Scientist: The target is tRNA 2-thiouridine synthesizing protein A from Gammaproteobacteria: MDSSQLKIVTIDAIGQPCPMPLLMLKRALKANSITETKFHLISSDENSEVDILRYCQLHHLQCRFQMISDHEFHYEIAQNMQD

The starting nanobody, numbered sequentially along its chain, is: EVQLVESGGGLVQTGGSLRLSCTASGSTSSFYFMGWYRQVPGTQYELVAGIYSDGGILYEDSVKGRFTISRDNAKNTLYLQMNSLKPEDTGMYYCAGFDLRSDLDSWGQGTQVTVSS

Computed backbone of the complex, before any changes:
Amino acid sequence: MDSSQLKIVTIDAIGQPCPMPLLMLKRALKANSITETKFHLISSDENSEVDILRYCQLHHLQCRFQMISDHEFHYEIAQNMQD
Amino acid sequence: EVQLVESGGGLVQTGGSLRLSCTASGSTSSFYFMGWYRQVPGTQYELVAGIYSDGGILYEDSVKGRFTISRDNAKNTLYLQMNSLKPEDTGMYYCAGFDLRSDLDSWGQGTQVTVSS
């Protein structure tokens, strides 16, 4: 990742049922410049993967998913891979 | 603004059935997702069942095989058929709809479901 200077915005969606993690992501995307920000979303709802990945695919956003445990899921979201 | 009104809650014995209805004051076609949520006193809301605008369906693991979500678009009504009810299903049940495009969410006021042993 050659964007090591990006601002990181953390979105804590632990305890929020689907589709709230996606709604919280959308709010963060509206409040921050996509060219200057990397988003880290944390969810405890296993169904958040469906929402988050589908949204990122439709909107051409880079999204990396990692399952930490059965009830902790992490998403790293940024504009598509660049230089 | 779409208003949602739940009905069908009540007191039922373990093993019994209830059918919840959520009637919307207008078209629900703009909702990306509609769902049934429940809150056990002193806890967070949990999704019980939901349906996407494209027809995809989600169920919370503890209700799979016992609950069925369905929708009648002509009546702007969302249903939850609850079979084989257990005391742990007790809670306030809410209908909610989410319009992803406008960032609006709509919630009903809830209907109480109480399952006695």

Colleague: All structures here are computed, and the binding outcomes are judged from their interfaces rather than measured.

Scientist: What does D54R/G56R do in the binder's CDR2?

Colleague: It is predicted to strengthen binding and becomes the template, the design we build on. Binder Asp54 had a salt bridge to target Arg54; the new arginine packs against that residue despite their like charges, while binder Arg56 only grazes target Val50. Elsewhere, binder Tyr32 and Phe33 gain packing on target Pro19 and Cys18, respectively. Neither substitution can be credited alone.

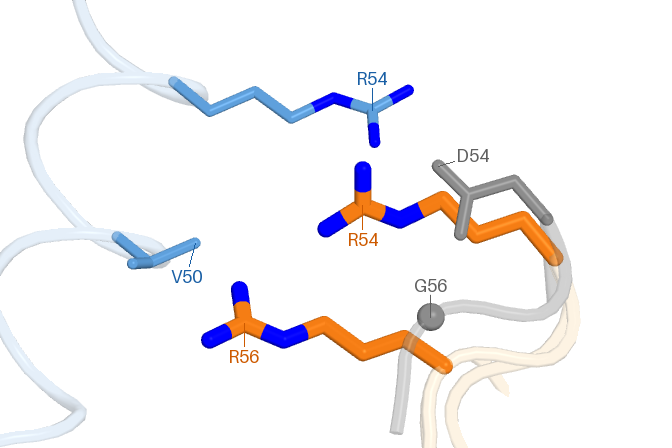
D54R/G56R is shown near target Val50 and Arg54, with old side chains gray, new ones orange and target residues blue. Only one of the repeated predictions is pictured each time, with dashes for its possible hydrogen bonds; the discussion ignores those that don't recur across predictions.

Scientist: And D103M, in CDR3?

Colleague: This is predicted to be beneficial, so it joins the template. Aspartate formed salt bridges with target Lys26 and Lys30, whereas methionine lies against target Leu23, Lys26, Arg27 and Lys30. These basic residues have long hydrocarbon stems, which may suit a flexible nonpolar partner.

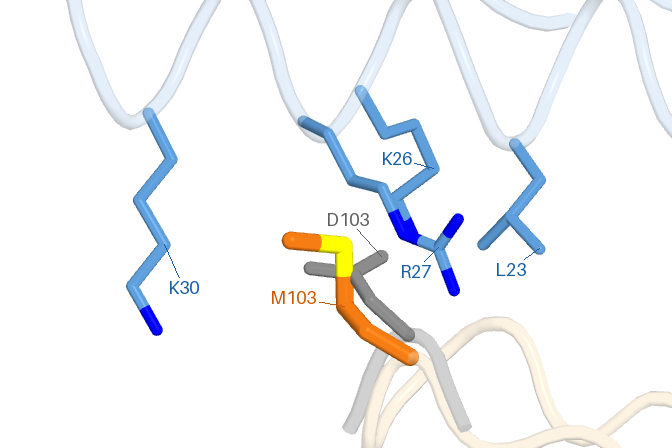
D103M is shown with target Leu23, Lys26, Arg27 and Lys30.

Scientist: How does F33E fare in CDR1?

Colleague: It is predicted to weaken binding greatly and is dropped. Phenylalanine covers target Cys18 and Pro19, a nonpolar loop patch where burying a carboxylate is probably costly. The variant cannot be placed reliably, so its contacts are unknown.

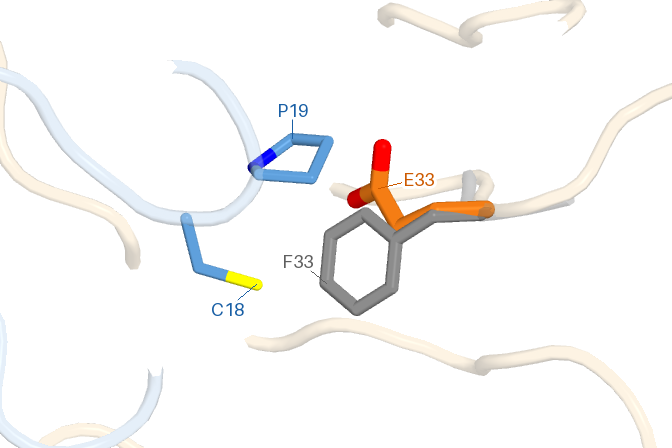
F33E is overlaid on the template's pose beside target Cys18 and Pro19.

Scientist: What about R54N/R56V, back in CDR2?

Colleague: The pair is predicted to be strongly deleterious, so both arginines stay. In the template they rest on target Arg54 and brush target Asn47 and Val50. Shorter side chains may lack that reach, but there is no dependable pose to confirm this.

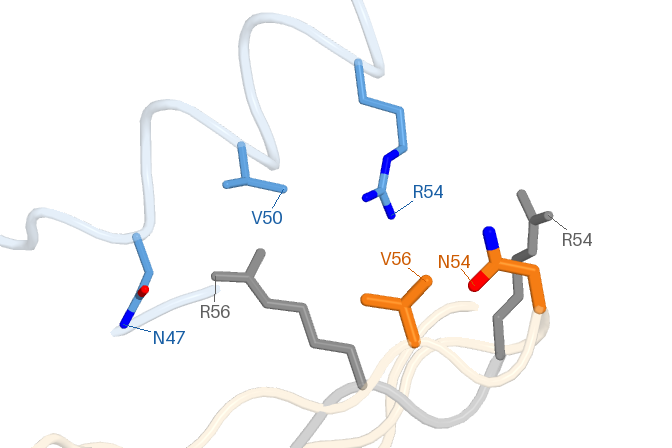
R54N/R56V appears with target Asn47, Val50 and Arg54.

Scientist: And Y52A, in the same loop?

Colleague: It is predicted to impair binding severely and is not kept. Tyrosine packs against target Asp51 and hydrogen-bonds to it; alanine merely skims target Cys18. The binder shifts, and although its Ser53 picks up a bond to target Asp51, its Tyr32 loses one. Binder framework residue Tyr37 also loses its hold on target Pro17 and the Cys18 backbone, suggesting that binder Tyr52 helps set the whole pose.

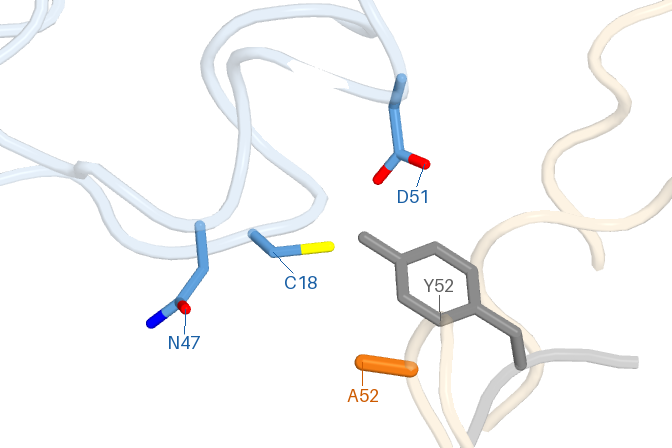
Y52A is drawn with target Cys18, Asn47 and Asp51.

Scientist: What happens with F98L in CDR3?

Colleague: Binding is predicted to weaken sharply, and the template stands. Phenylalanine sits against target Pro19, while the leucine variant has no trustworthy placement. Aromatic rings pack well on proline, so hydrophobicity alone may be insufficient.

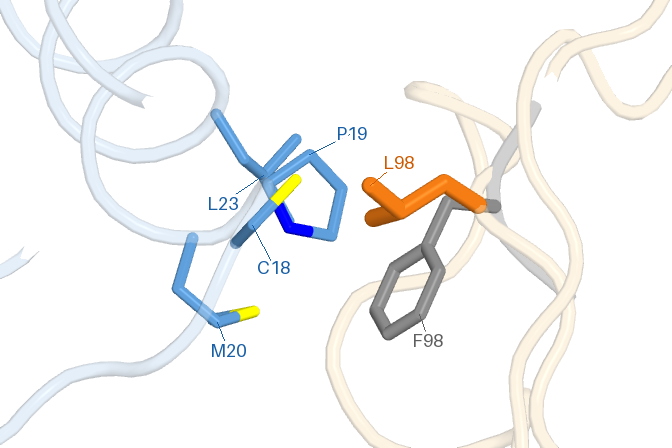
F98L is overlaid on the template's pose near target Cys18, Pro19, Met20 and Leu23.

Scientist: And nearby L100D?

Colleague: That is predicted to be highly deleterious and is discarded. Leucine nestles against target Leu22, Leu23 and Lys26, with a backbone hydrogen bond to that lysine. The variant's pose is uncertain, but a short, charged side chain probably suits the two target leucines poorly.

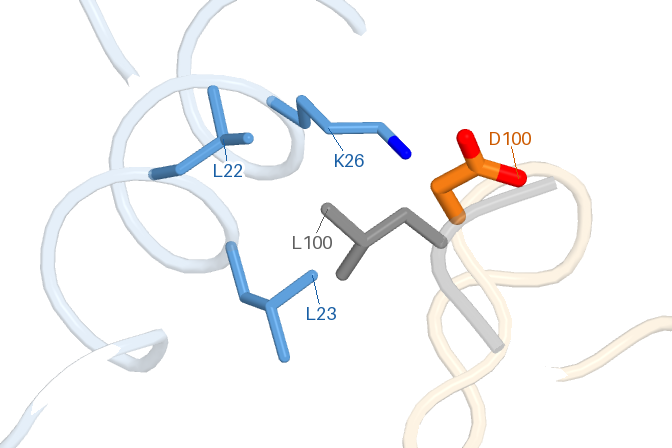
L100D is shown beside target Leu22, Leu23 and Lys26.

Scientist: What does the R101Y trial give?

Colleague: It is predicted to impair binding, leaving the template unchanged. This CDR3 residue trades a glancing contact with target Lys26 for one with target Leu58. Despite new contacts elsewhere, binder Tyr32 and Tyr52 lose their packing on target Leu22 and Asp51, respectively, so the cost may be indirect.

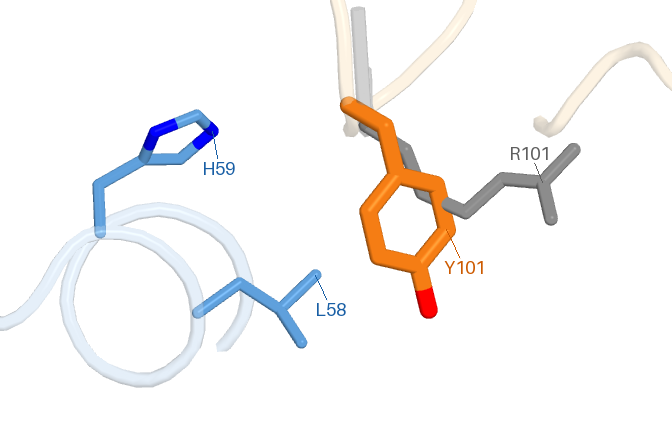
R101Y is shown near target Leu58 and His59, with the old binder overlaid on the new pose.

Scientist: How about F33Y/R54H, spanning CDR1 and CDR2?

Colleague: Together they are predicted to weaken binding greatly, and neither is retained. The original residues contact target Cys18, Pro19 and Arg54. A hydroxyl beside the nonpolar loop or histidine's shorter reach could be responsible, but the changes come together and yield no reliable pose.

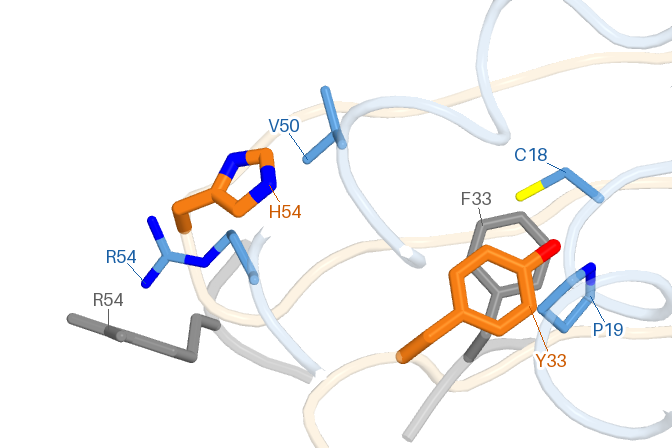
F33Y/R54H appears with target Cys18, Pro19, Val50 and Arg54.

Scientist: And Y32W/L100I, in CDR1 and CDR3?

Colleague: This combination is predicted to be deleterious and is set aside. Tryptophan keeps tyrosine's contact with target Leu22 and adds Pro19, but lacks its hydrogen bond to target Asp51. Isoleucine preserves leucine's contacts. The missing bond is a plausible cause, though the trial does not isolate it.

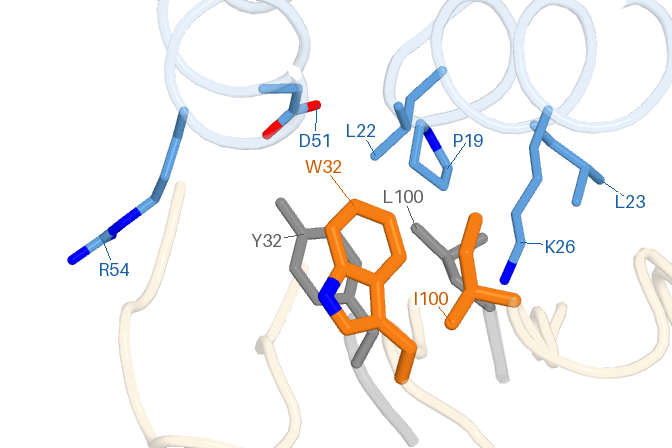
Y32W/L100I is drawn with target Pro19, Leu22, Leu23, Lys26, Asp51 and Arg54.

Scientist: What comes of L58F in the binder's CDR2?

Colleague: It is predicted to impair binding severely, so leucine stays. Leucine fits against target Asn47, where a bulkier, rigid ring may not have room. Without a credible pose for the variant, that remains an inference.

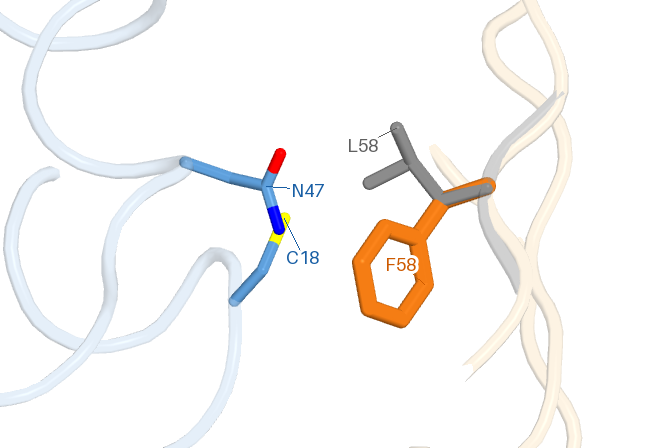
L58F is overlaid on the template's pose beside target Cys18 and Asn47.

Scientist: And Y32P?

Colleague: Proline is predicted to be strongly deleterious there and is not adopted. Tyrosine supplies packing on target Leu22 and a hydrogen bond to target Asp51. Proline has neither its reach nor its hydroxyl and may distort CDR1, although the variant's placement is unresolved.

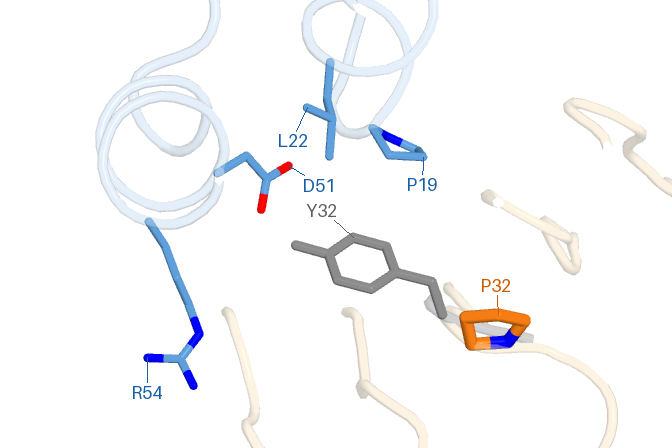
Y32P is shown with target Pro19, Leu22, Asp51 and Arg54.

Scientist: What about M34R/M103D?

Colleague: The pair is predicted to weaken binding, so both methionines remain. Binder Asp103 regains salt bridges to target Lys26 and Lys30 but gives up methionine's broader packing, consistent with the earlier D103M trial. Binder position 34, in CDR1, makes no lasting target contact either way, though arginine could disturb the nanobody's own fold.

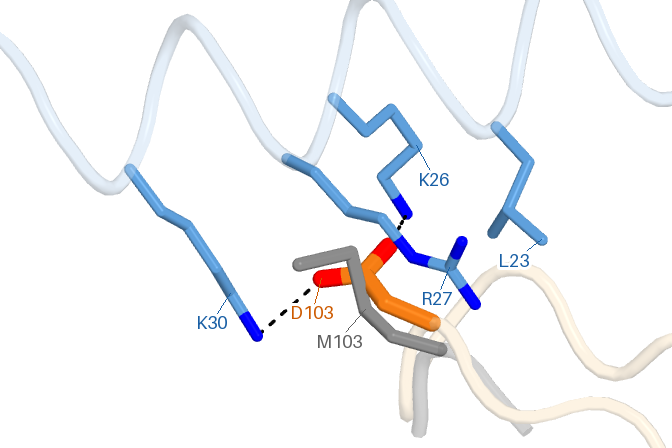
M103D appears beside target Leu23, Lys26, Arg27 and Lys30.

Scientist: How does Y52Q do?

Colleague: It is predicted to impair binding greatly and is left out. Glutamine contacts target Cys18 and hydrogen-bonds to its backbone, abandoning target Asp51. As with alanine, the pose moves and binder Tyr32 and Tyr37 lose their hydrogen bonds. A polar group apparently cannot replace tyrosine's ring and hydroxyl together.

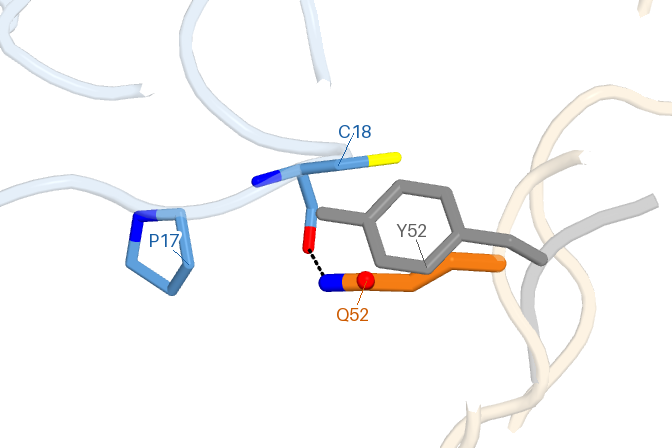
Y52Q is shown near target Pro17 and Cys18, with the old binder overlaid on the new pose.

Scientist: And R101A?

Colleague: It is predicted to improve binding and enters the template. Both arginine and alanine only brush target Lys26, so the direct contacts explain little. Binder Tyr32 gains packing on target Pro19, and binder Met103 gains a backbone hydrogen bond with target Arg27. Unlike tyrosine, a small residue may let CDR3 settle more closely.

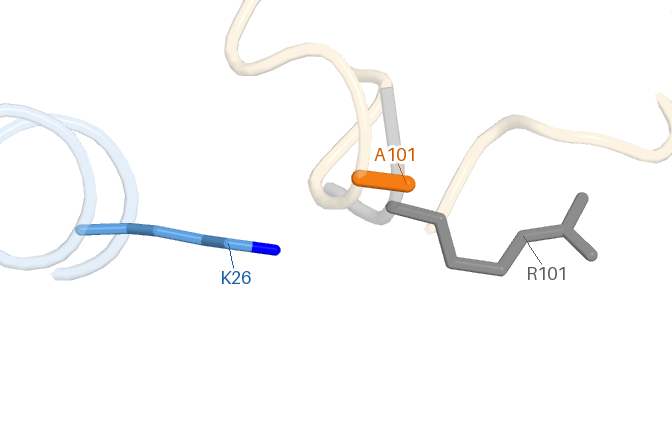
R101A is drawn beside target Lys26.

Scientist: What does L100I/S102N do in that loop?

Colleague: It is predicted to strengthen binding and is carried forward. In this template, leucine contacts target Leu22, Lys26 and Tyr55. Isoleucine exchanges Tyr55 for target Leu23 and loses the backbone hydrogen bond to Lys26. Neither serine nor asparagine at binder position 102 steadily touches the target. A better fit on the helix or an altered loop shape could contribute, but the two are not separated.

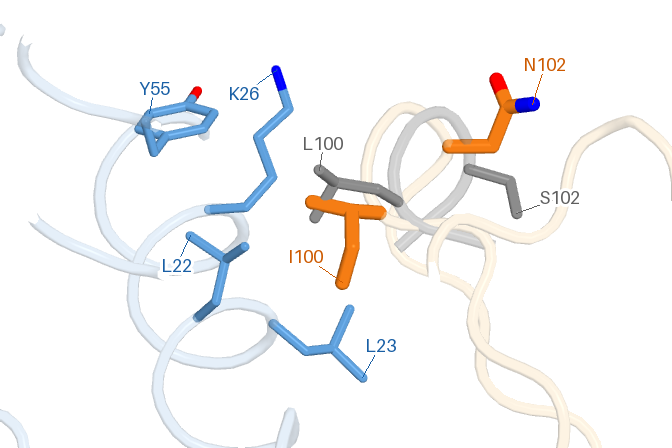
L100I/S102N is shown with target Leu22, Leu23, Lys26 and Tyr55.

Scientist: Which design is best overall?

Colleague: The one carrying D54R/G56R/L100I/R101A/S102N/D103M, predicted to bind far better than the starting nanobody: EVQLVESGGGLVQTGGSLRLSCTASGSTSSFYFMGWYRQVPGTQYELVAGIYSRGRILYEDSVKGRFTISRDNAKNTLYLQMNSLKPEDTGMYYCAGFDIANMLDSWGQGTQVTVSS

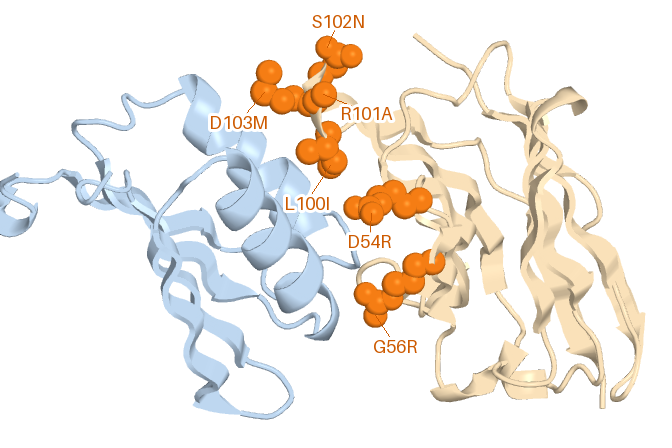
The whole final complex shows the target in pale blue, the binder in pale orange and side chains that differ from the start as orange spheres.

Scientist: So what does this target want from a binder?

Colleague: The predictions favor an aromatic core: binder Phe33 and Phe98 around target Pro19, and binder Tyr32 and Tyr52 hydrogen-bonding to target Asp51. Binder Tyr37, never varied, holds the target loop at Pro17 and Cys18.

Along the target helix from Leu22 to Lys30, they favor nonpolar packing from binder Ile100 and Met103, with methionine preferred even to a salt-bridging aspartate. Alanine suits binder position 101, and leucine position 58. Binder Arg54 and Arg56 are supported only as a pair, as are Ile100 and Asn102.

They argue against acidic residues at binder positions 33, 100 and 103, aromatic bulk at 58 or 101, and replacing the core aromatics, even with residues that keep part of their chemistry.